# Substitutions in a minibinder against a DUF3888 domain-containing protein

The target is a DUF3888 domain-containing protein from Paenibacillaceae.

Target sequence: MIYSKWAYGTVFVCTLLFAPQVSAATADLPCQRAILTLLAPEIQAQVGNYYKDKLTETPTFAPFLGGNRLEIESFSSHLDVVVTVIPYVGPHLSVGKDRMTFRIDNTGKVIAESYAHIEDINLPPNWKHIRK

Starting binder sequence: SKEDAENLKWLLEHIGQAAWYLAKVKDGGENGGSAEEINRNRKMLKKIFKFIKDLLDINKFLDPYKDIVQALRKIFKELFGIDPDVPQADDDDN

The predicted pose of the binder on its target:
């Protein structure tokens, strides 16, 4: 009886060849943190602009905490970088969930393309005055 | 109650955040993190501990968590040599 190591290896290789390709990739955690950290001024500008007439304090985000999502699509002339963040105020009280898209061209120029507010997150009663 | 469940959610989230920031301060001090980053994390920790204290003071439902919070406060004192409840001149910058 010929043992199936050859057949097992053949099935494995064929499975890899037919695996679906993902056109948008989630970066590894260290790479995600690095990209979020480098984009932090642009992300903070977009978050601040959205919330300036909605909160009495300007919220920020934490590139090093969970809850951020980064999706990157590569084109020959640029990258599209989709960032989802959970901005916060004061003692790290989350205020919302927001998604934004940046275009990064091959020279490193960053352009903010869109901003979408996904949801509000409730504040404790003694912090509700923060919302305008 | 729904209010008790929300208060518990906020408490547990901030306990976790306090533990995370304490780890970041310890790692920064041991691995050459910048003084600015360490100080920023120290200021956030004091805000988090104040929020936790205020929550515990008004919600007796949360009393079972006081020992965990006190353990985290002890770690803060060991890292900075000060009680997290002691006011400092540069802590309240807006």
């Amino acid at each position: 009886m010929i043992y199936s190591k050859w057949a097992y290896g053949t099935v494995f290789v064929c499975t890899l060849l037919f695996a679906p390709q993902v056109s948008a990739a989630t970066a590894d955690l260290p790479c995600q943190r690095a990209i979020l950290t480098l984009l932090a001024p642009e992300i903070q500008a977009q978050v601040g602009n959205y919330y300036k007439d909605k909160l009495t304090e300007t919220p920020t985000f934490a590139p090093f905490l969970g809850g951020n999502r980064l999706e990157i699509e590569s084109f020959s002339s640029h990258l599209d970088v989709v960032v989802t963040v959970i901005p916060y105020v004061g003692p790290h009280l989350s205020v919302g969930k927001d998604r934004m898209t940046f275009r990064i061209d091959n020279t490193g120029k960053v352009i903010a393309e869109s901003y979408a507010h996904i949801e509000d997150i409730n504040l404790p009663p003694n912090w509700k005055h923060i919302r305008k | 109650s729904k209010e008790d469940a929300e208060n518990l959610k906020w408490l547990l989230e901030h306990i976790g955040q306090a533990a995370w920031y304490l780890a970041k301060v310890k790692d920064g001090g041991e691995n050459g993190g910048s003084a600015e980053e360490i100080n920023r994390n120290r200021k956030m920790l004091k805000k988090i501990f104040k929020f936790i204290k205020d929550l515990l003071d008004i919600n007796k439902f949360l009393d079972p968590y006081k020992d965990i919070v006190q353990a985290l406060r002890k770690i803060f004192k060991e890292l900075f040599g000060i009680d997290p409840d002691v006011p400092q001149a540069d802590d309240d910058d807006n």

All structures here are computational predictions, and every outcome is calculated from the modelled interface rather than measured.

1. The first candidate puts Q17Y into helix 1 of the starting binder, and the modelled interaction gets much stronger. The glutamine rests against target H92; the tyrosine keeps that contact and also reaches target L65. The binder shifts, and its E6 gains a hydrogen bond to target N122. An aromatic ring probably suits this spot because it offers a broad surface to both a histidine and a leucine. This candidate becomes the baseline.

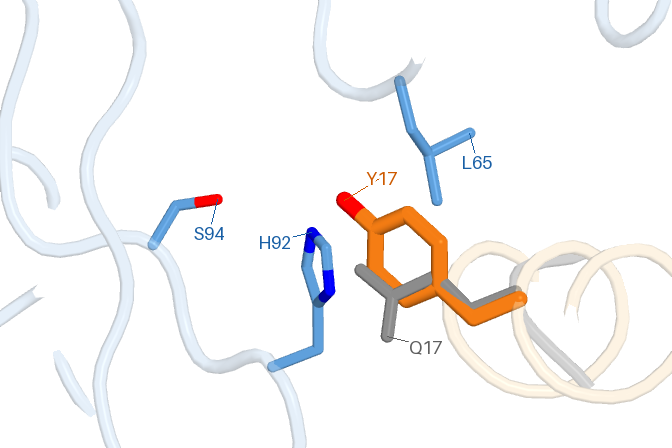
Q17Y with target L65, H92 and S94, showing the old side chain in gray, the new one in orange and target residues in blue. Only one of the repeated predictions is pictured each time, with dashes for its possible hydrogen bonds; the discussion ignores those that don't recur across predictions.

2. Y17A is strongly disfavored by the calculation. Alanine reaches neither L65 nor H92 on the target, and the binder settles differently. Its H14 and M44 pick up target L93 and H92, respectively, while its E6 and W10 both let go of target N122. The new contacts apparently cannot make up for the missing ring, and Y17 stays.

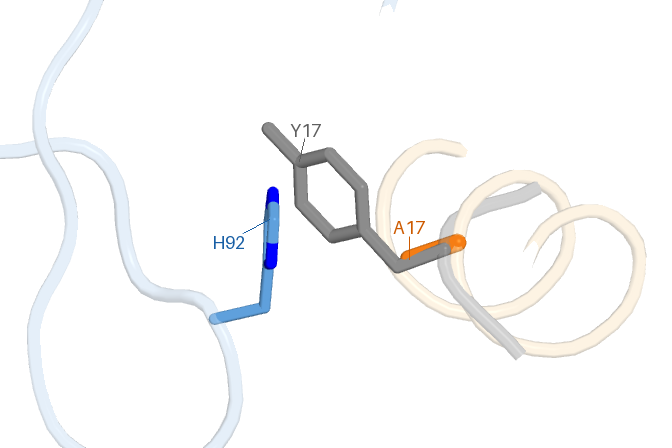
Y17A beside target H92.

3. With W20L/M44Y, the predicted interaction weakens. In helix 1, the tryptophan covers target F64 and L65, whereas leucine touches only L65. In helix 2, the tyrosine trades methionine's contact with target P91 for one with Y88. The binder also moves, bringing its K24 against target F64. Either substitution could be responsible, and neither is kept.

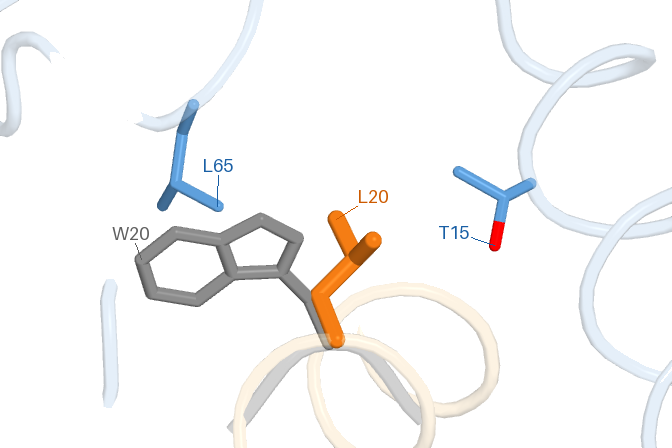
W20L with target T15 and L65.

4. H14N/M44V is heavily disfavored in the model. In the baseline, binder H14 hydrogen-bonds to the backbone of target P91 and H92, and binder M44 lies against P91, so both substitutions fall on the same target loop. The prediction cannot place this candidate reliably, which leaves no new contacts to interpret and no way to divide the blame. The baseline stands.

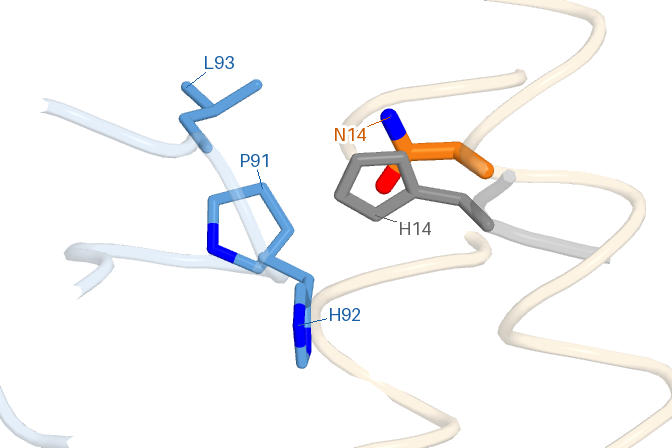
H14N with target P91, H92 and L93.

5. M44F alone makes the modelled interaction much weaker. Again the binder has no trustworthy placement. My guess is that flexible methionine adapts to target P91 in a way that a rigid ring cannot. Tyrosine does find a position against target Y88 in candidate 3, so size alone is unlikely to explain the result. M44 is retained.

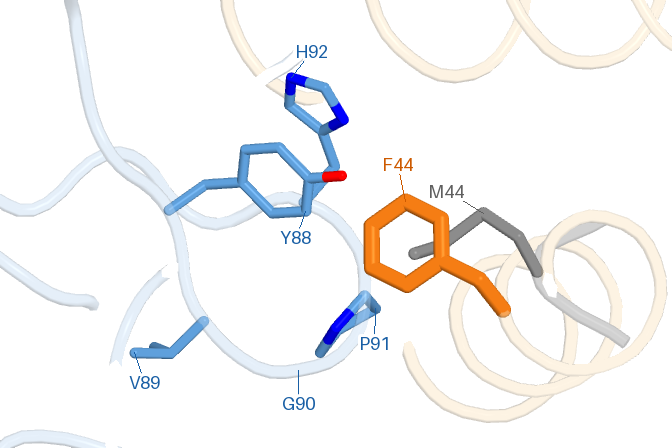
M44F overlaid on the earlier pose, with the target stretch from Y88 to H92.

6. The calculation favors K24L/I58K. Binder K24 sits close to target R33, pairing two positive charges; leucine removes that pairing and lies against target F64 as the binder repositions. In helix 2, I58 has no consistent partner, and the lysine replacing it only grazes target N126. Exchanging repulsion for hydrophobic contact is a plausible explanation, although neither substitution is tested alone. Both enter the baseline.

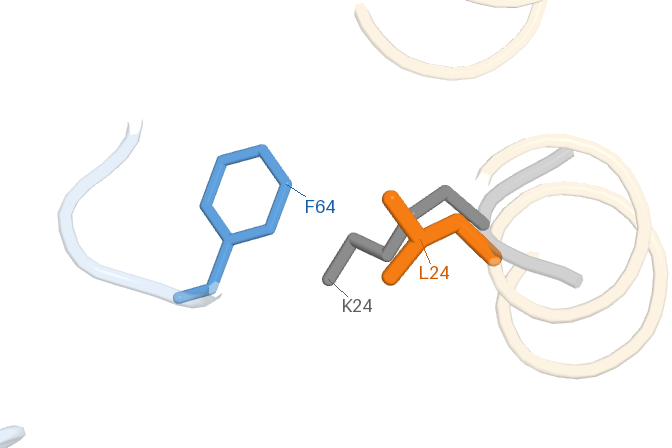
K24L beside target F64.

7. L24I/G29K strengthens the modelled interaction. Isoleucine meets target F64 just as leucine does, and position 29, also in helix 1, makes no lasting target contact as either glycine or lysine. The binding geometry changes, but the contacts do not explain the gain. Lysine generally suits a helix better than glycine, which might contribute. The pair is carried forward.

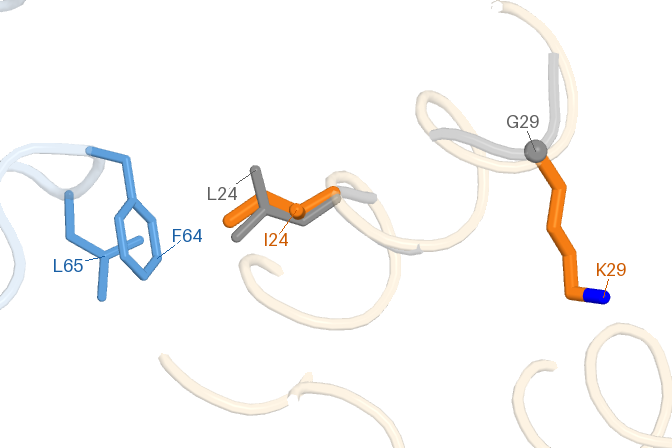
L24I/G29K with target F64 and L65.

8. W20A is favored by the calculation. In the current baseline the tryptophan lies over target L65 and G66, while alanine merely brushes L65. Less contact is no obvious reason for a gain; perhaps the bulky indole keeps the rest of helix 1 from seating well. Leucine at this position came with M44Y, so it offers no clean comparison. A20 joins the baseline.

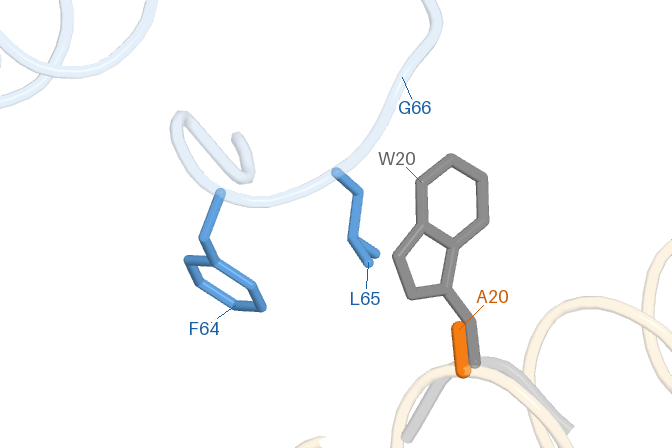
W20A with target F64, L65 and G66.

9. For W10I/K47W, the computed interaction is far weaker. Binder W10, in helix 1, spans target L123 and P124, and isoleucine holds only P124. In helix 2, K47 leans on target P91, and tryptophan extends that contact to G90 and W127. The hydrogen bond from binder E6 to target N122 disappears. Wider contact at one position evidently does not guarantee a better interface, but the two effects cannot be separated, and both substitutions are dropped.

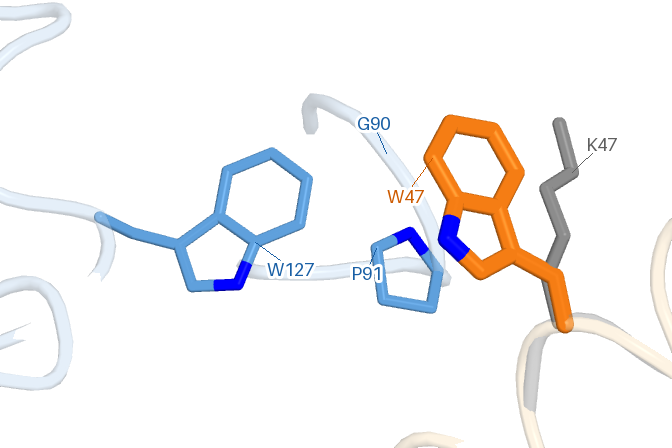
K47W with target G90, P91 and W127.

10. E6F leaves the modelled interaction about where it was. Near the start of helix 1, the glutamate's hydrogen bond to target N122 gives way to phenylalanine packing against the same residue, and binder W10 now touches N122 as well. The added packing may roughly repay the lost polar contact. The baseline keeps E6.

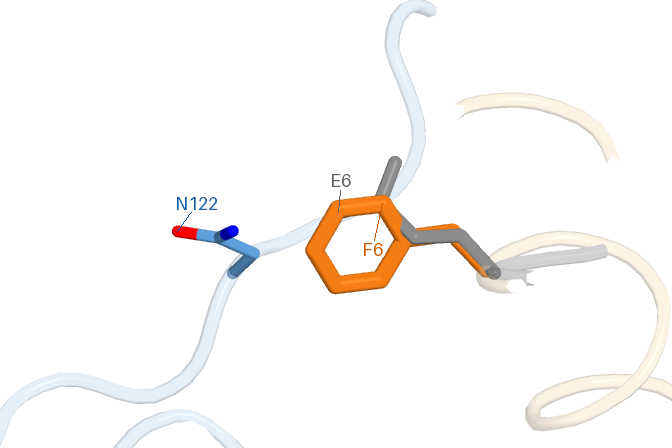
E6F beside target N122.

11. The calculation strongly disfavors Y17S/M44H. Serine scarcely reaches target H92, on which the tyrosine rests. Histidine at binder position 44 keeps methionine's contact with target P91, adds Y88 and H92, and hydrogen-bonds to H92, while binder H14 gains target L93. Losing the tyrosine ring would fit the result for Y17A, though the histidine may carry its own cost. Neither substitution goes forward.

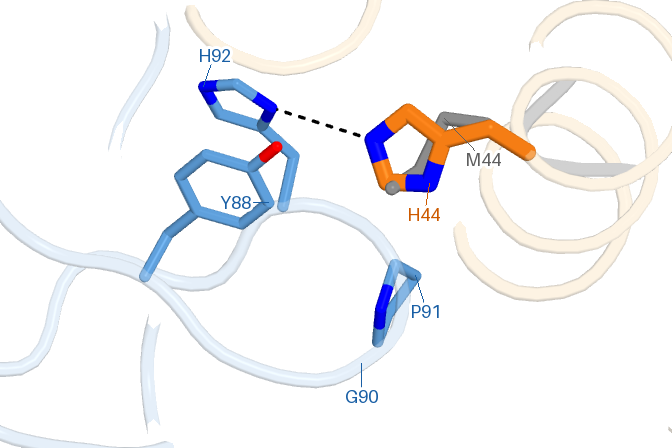
M44H with target Y88, G90, P91 and H92.

12. Y17E weakens the predicted interaction. Glutamate still lies against target H92, so simply touching that residue is not enough. Like the original glutamine, it presents a narrower, more polar surface than tyrosine, and partly burying its charge may be costly. Y17 remains in place.

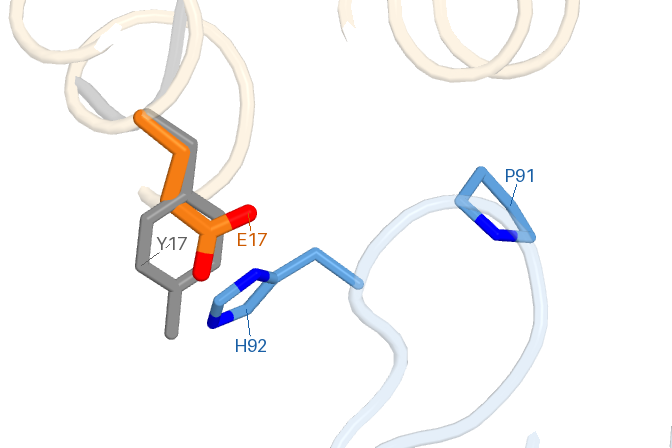
Y17E with target P91 and H92.

13. With H14W, the modelled interaction gets much weaker. Of histidine's hydrogen bonds to the target backbone at P91 and H92, tryptophan preserves the one to P91, and it presses against H92 and L93. Binder E6 also loses its bond to target N122. The larger ring may fit this loop only at the expense of the neighboring interface, and it is not adopted.

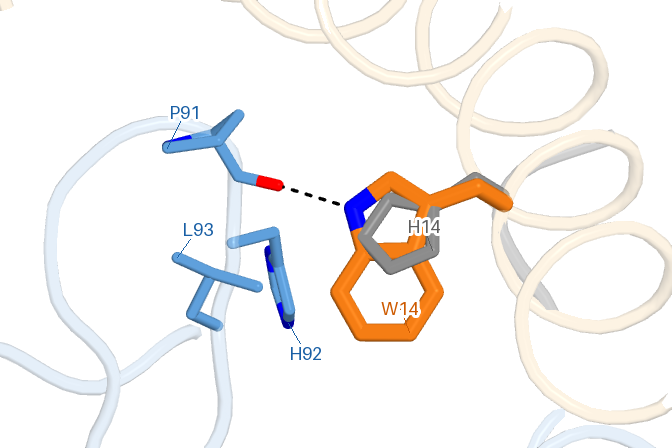
H14W with target P91, H92 and L93.

14. M44A is disfavored by the calculation. Methionine reaches target P91, whereas alanine is too short to maintain any target contact. Since nothing else is substituted, this suggests that methionine's nonpolar packing is useful. Taken with M44F, it points to a need for both reach and a suitable shape, and the baseline is unchanged.

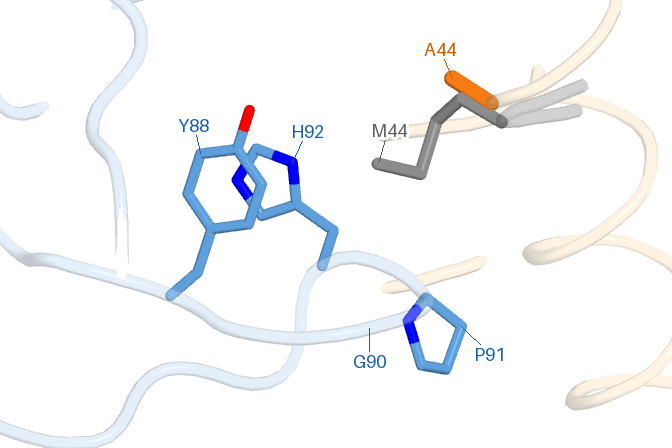
M44A with target Y88, G90, P91 and H92.

15. H14S makes essentially no difference to the computed interaction. Serine gives up the backbone hydrogen bonds to target P91 and H92 and finds no stable partner. Meanwhile, binder W10 gains target N122 and binder Y17 gains target L65. Either these contacts compensate or the histidine's bonds are worth less than they appear. H14 stays, but the position seems to tolerate a small residue better than a very large one.

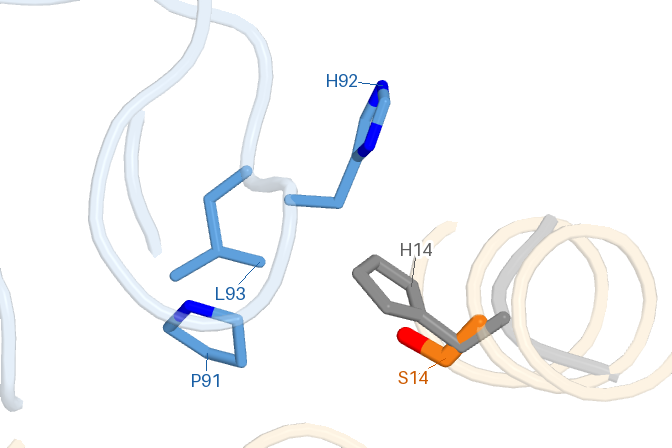
H14S with target P91, H92 and L93.

16. The calculation is largely indifferent to W10F. Phenylalanine keeps target P124 but loses the tryptophan's contact with L123, and binder E6 no longer bonds to target N122. The same losses occur in candidate 9, so they probably do not account for that result by themselves. A smaller aromatic ring seems adequate here, though W10 remains in the baseline.

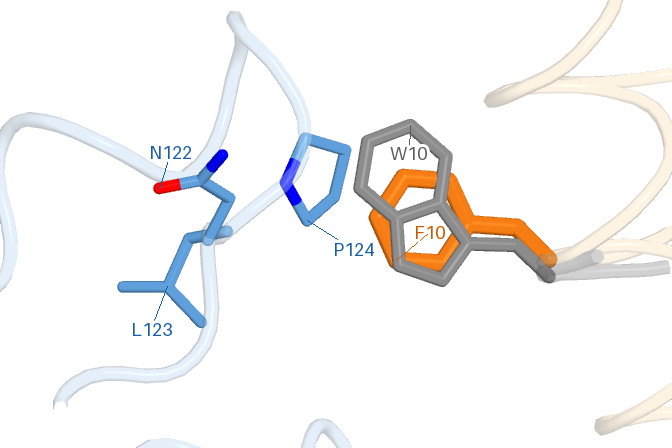
W10F with target N122, L123 and P124.

17. Y21R/M44D gives a weaker modelled interaction. From helix 1, Y21 contacts target F64, L65 and H92 and hydrogen-bonds to H92, bridging two loops. Arginine replaces all of this with a hydrogen bond to target Y88, while aspartate at binder position 44 loses target P91. Charged side chains seem a poor match for these largely nonpolar surfaces, though their separate costs are unknown. The pair is set aside.

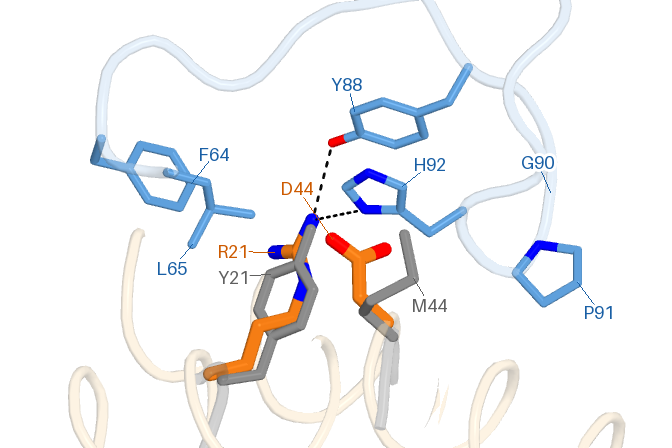
Y21R/M44D with target F64, L65, Y88, P91 and H92.

18. K47V/F51L, both in helix 2, is strongly disfavored in the prediction. Valine touches target P91 as the lysine does. Binder F51 fits against target P91, L93 and P124, whereas leucine contacts P91 and W127. The binder shifts, its E6 losing the bond to target N122 and its W10 losing target L123. Phenylalanine may steady the binder across two loops, but valine, a poor helix former, could share the blame. Neither is kept.

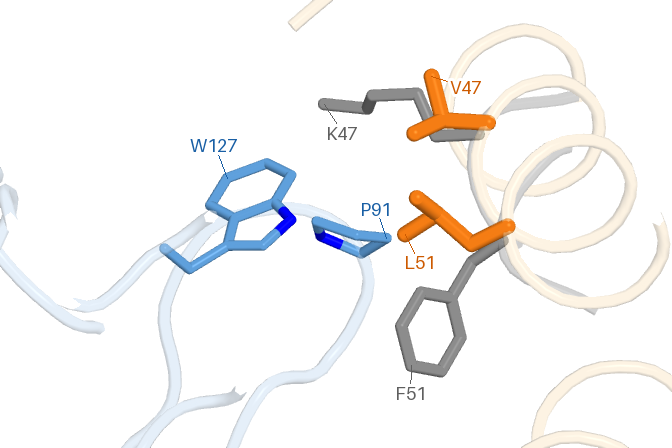
K47V/F51L with target P91 and W127.

The best design overall is candidate 8, which carries Q17Y/W20A/K24I/G29K/I58K relative to the start. Its modelled interaction is much stronger than the starting binder's, and its interface is predicted with confidence.

Final binder sequence: SKEDAENLKWLLEHIGYAAAYLAIVKDGKENGGSAEEINRNRKMLKKIFKFIKDLLDKNKFLDPYKDIVQALRKIFKELFGIDPDVPQADDDDN

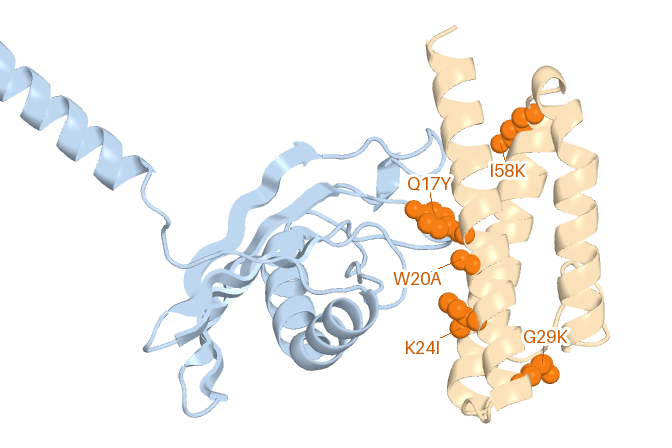
The whole final complex, with the target in pale blue, the binder in pale orange and side chains that differ from the start as orange spheres.

Against this target, the predictions favor aromatic and other nonpolar side chains fitted to the loops bearing F64 and L65, P91 to L93, and N122 to W127. On binder helix 1, the clearest preference is for tyrosine at 17, against target H92. Binder Y21 links that histidine to target F64 and L65. The favored designs also have an aliphatic residue at 24 against target F64, in place of a positive charge near R33, and alanine rather than tryptophan at 20. On helix 2, M44, K47, I48 and F51 gather around target P91, with F51 extending to L93 and P124. Methionine is preferred at 44 over both alanine and phenylalanine. The evidence for positions 21, 24, 47 and 51 comes only from paired substitutions, and I48 is untested.

The model allows more freedom at binder position 6, which takes glutamate or phenylalanine, at 10, which takes tryptophan or phenylalanine, and at 14, which takes histidine or serine. It disfavors small or acidic residues at 17, tryptophan at 14, and charges placed together at 21 and 44. Extra bulk and extra hydrogen bonds are unreliable guides here, and the predictions appear to reward side chains whose shape suits the loops.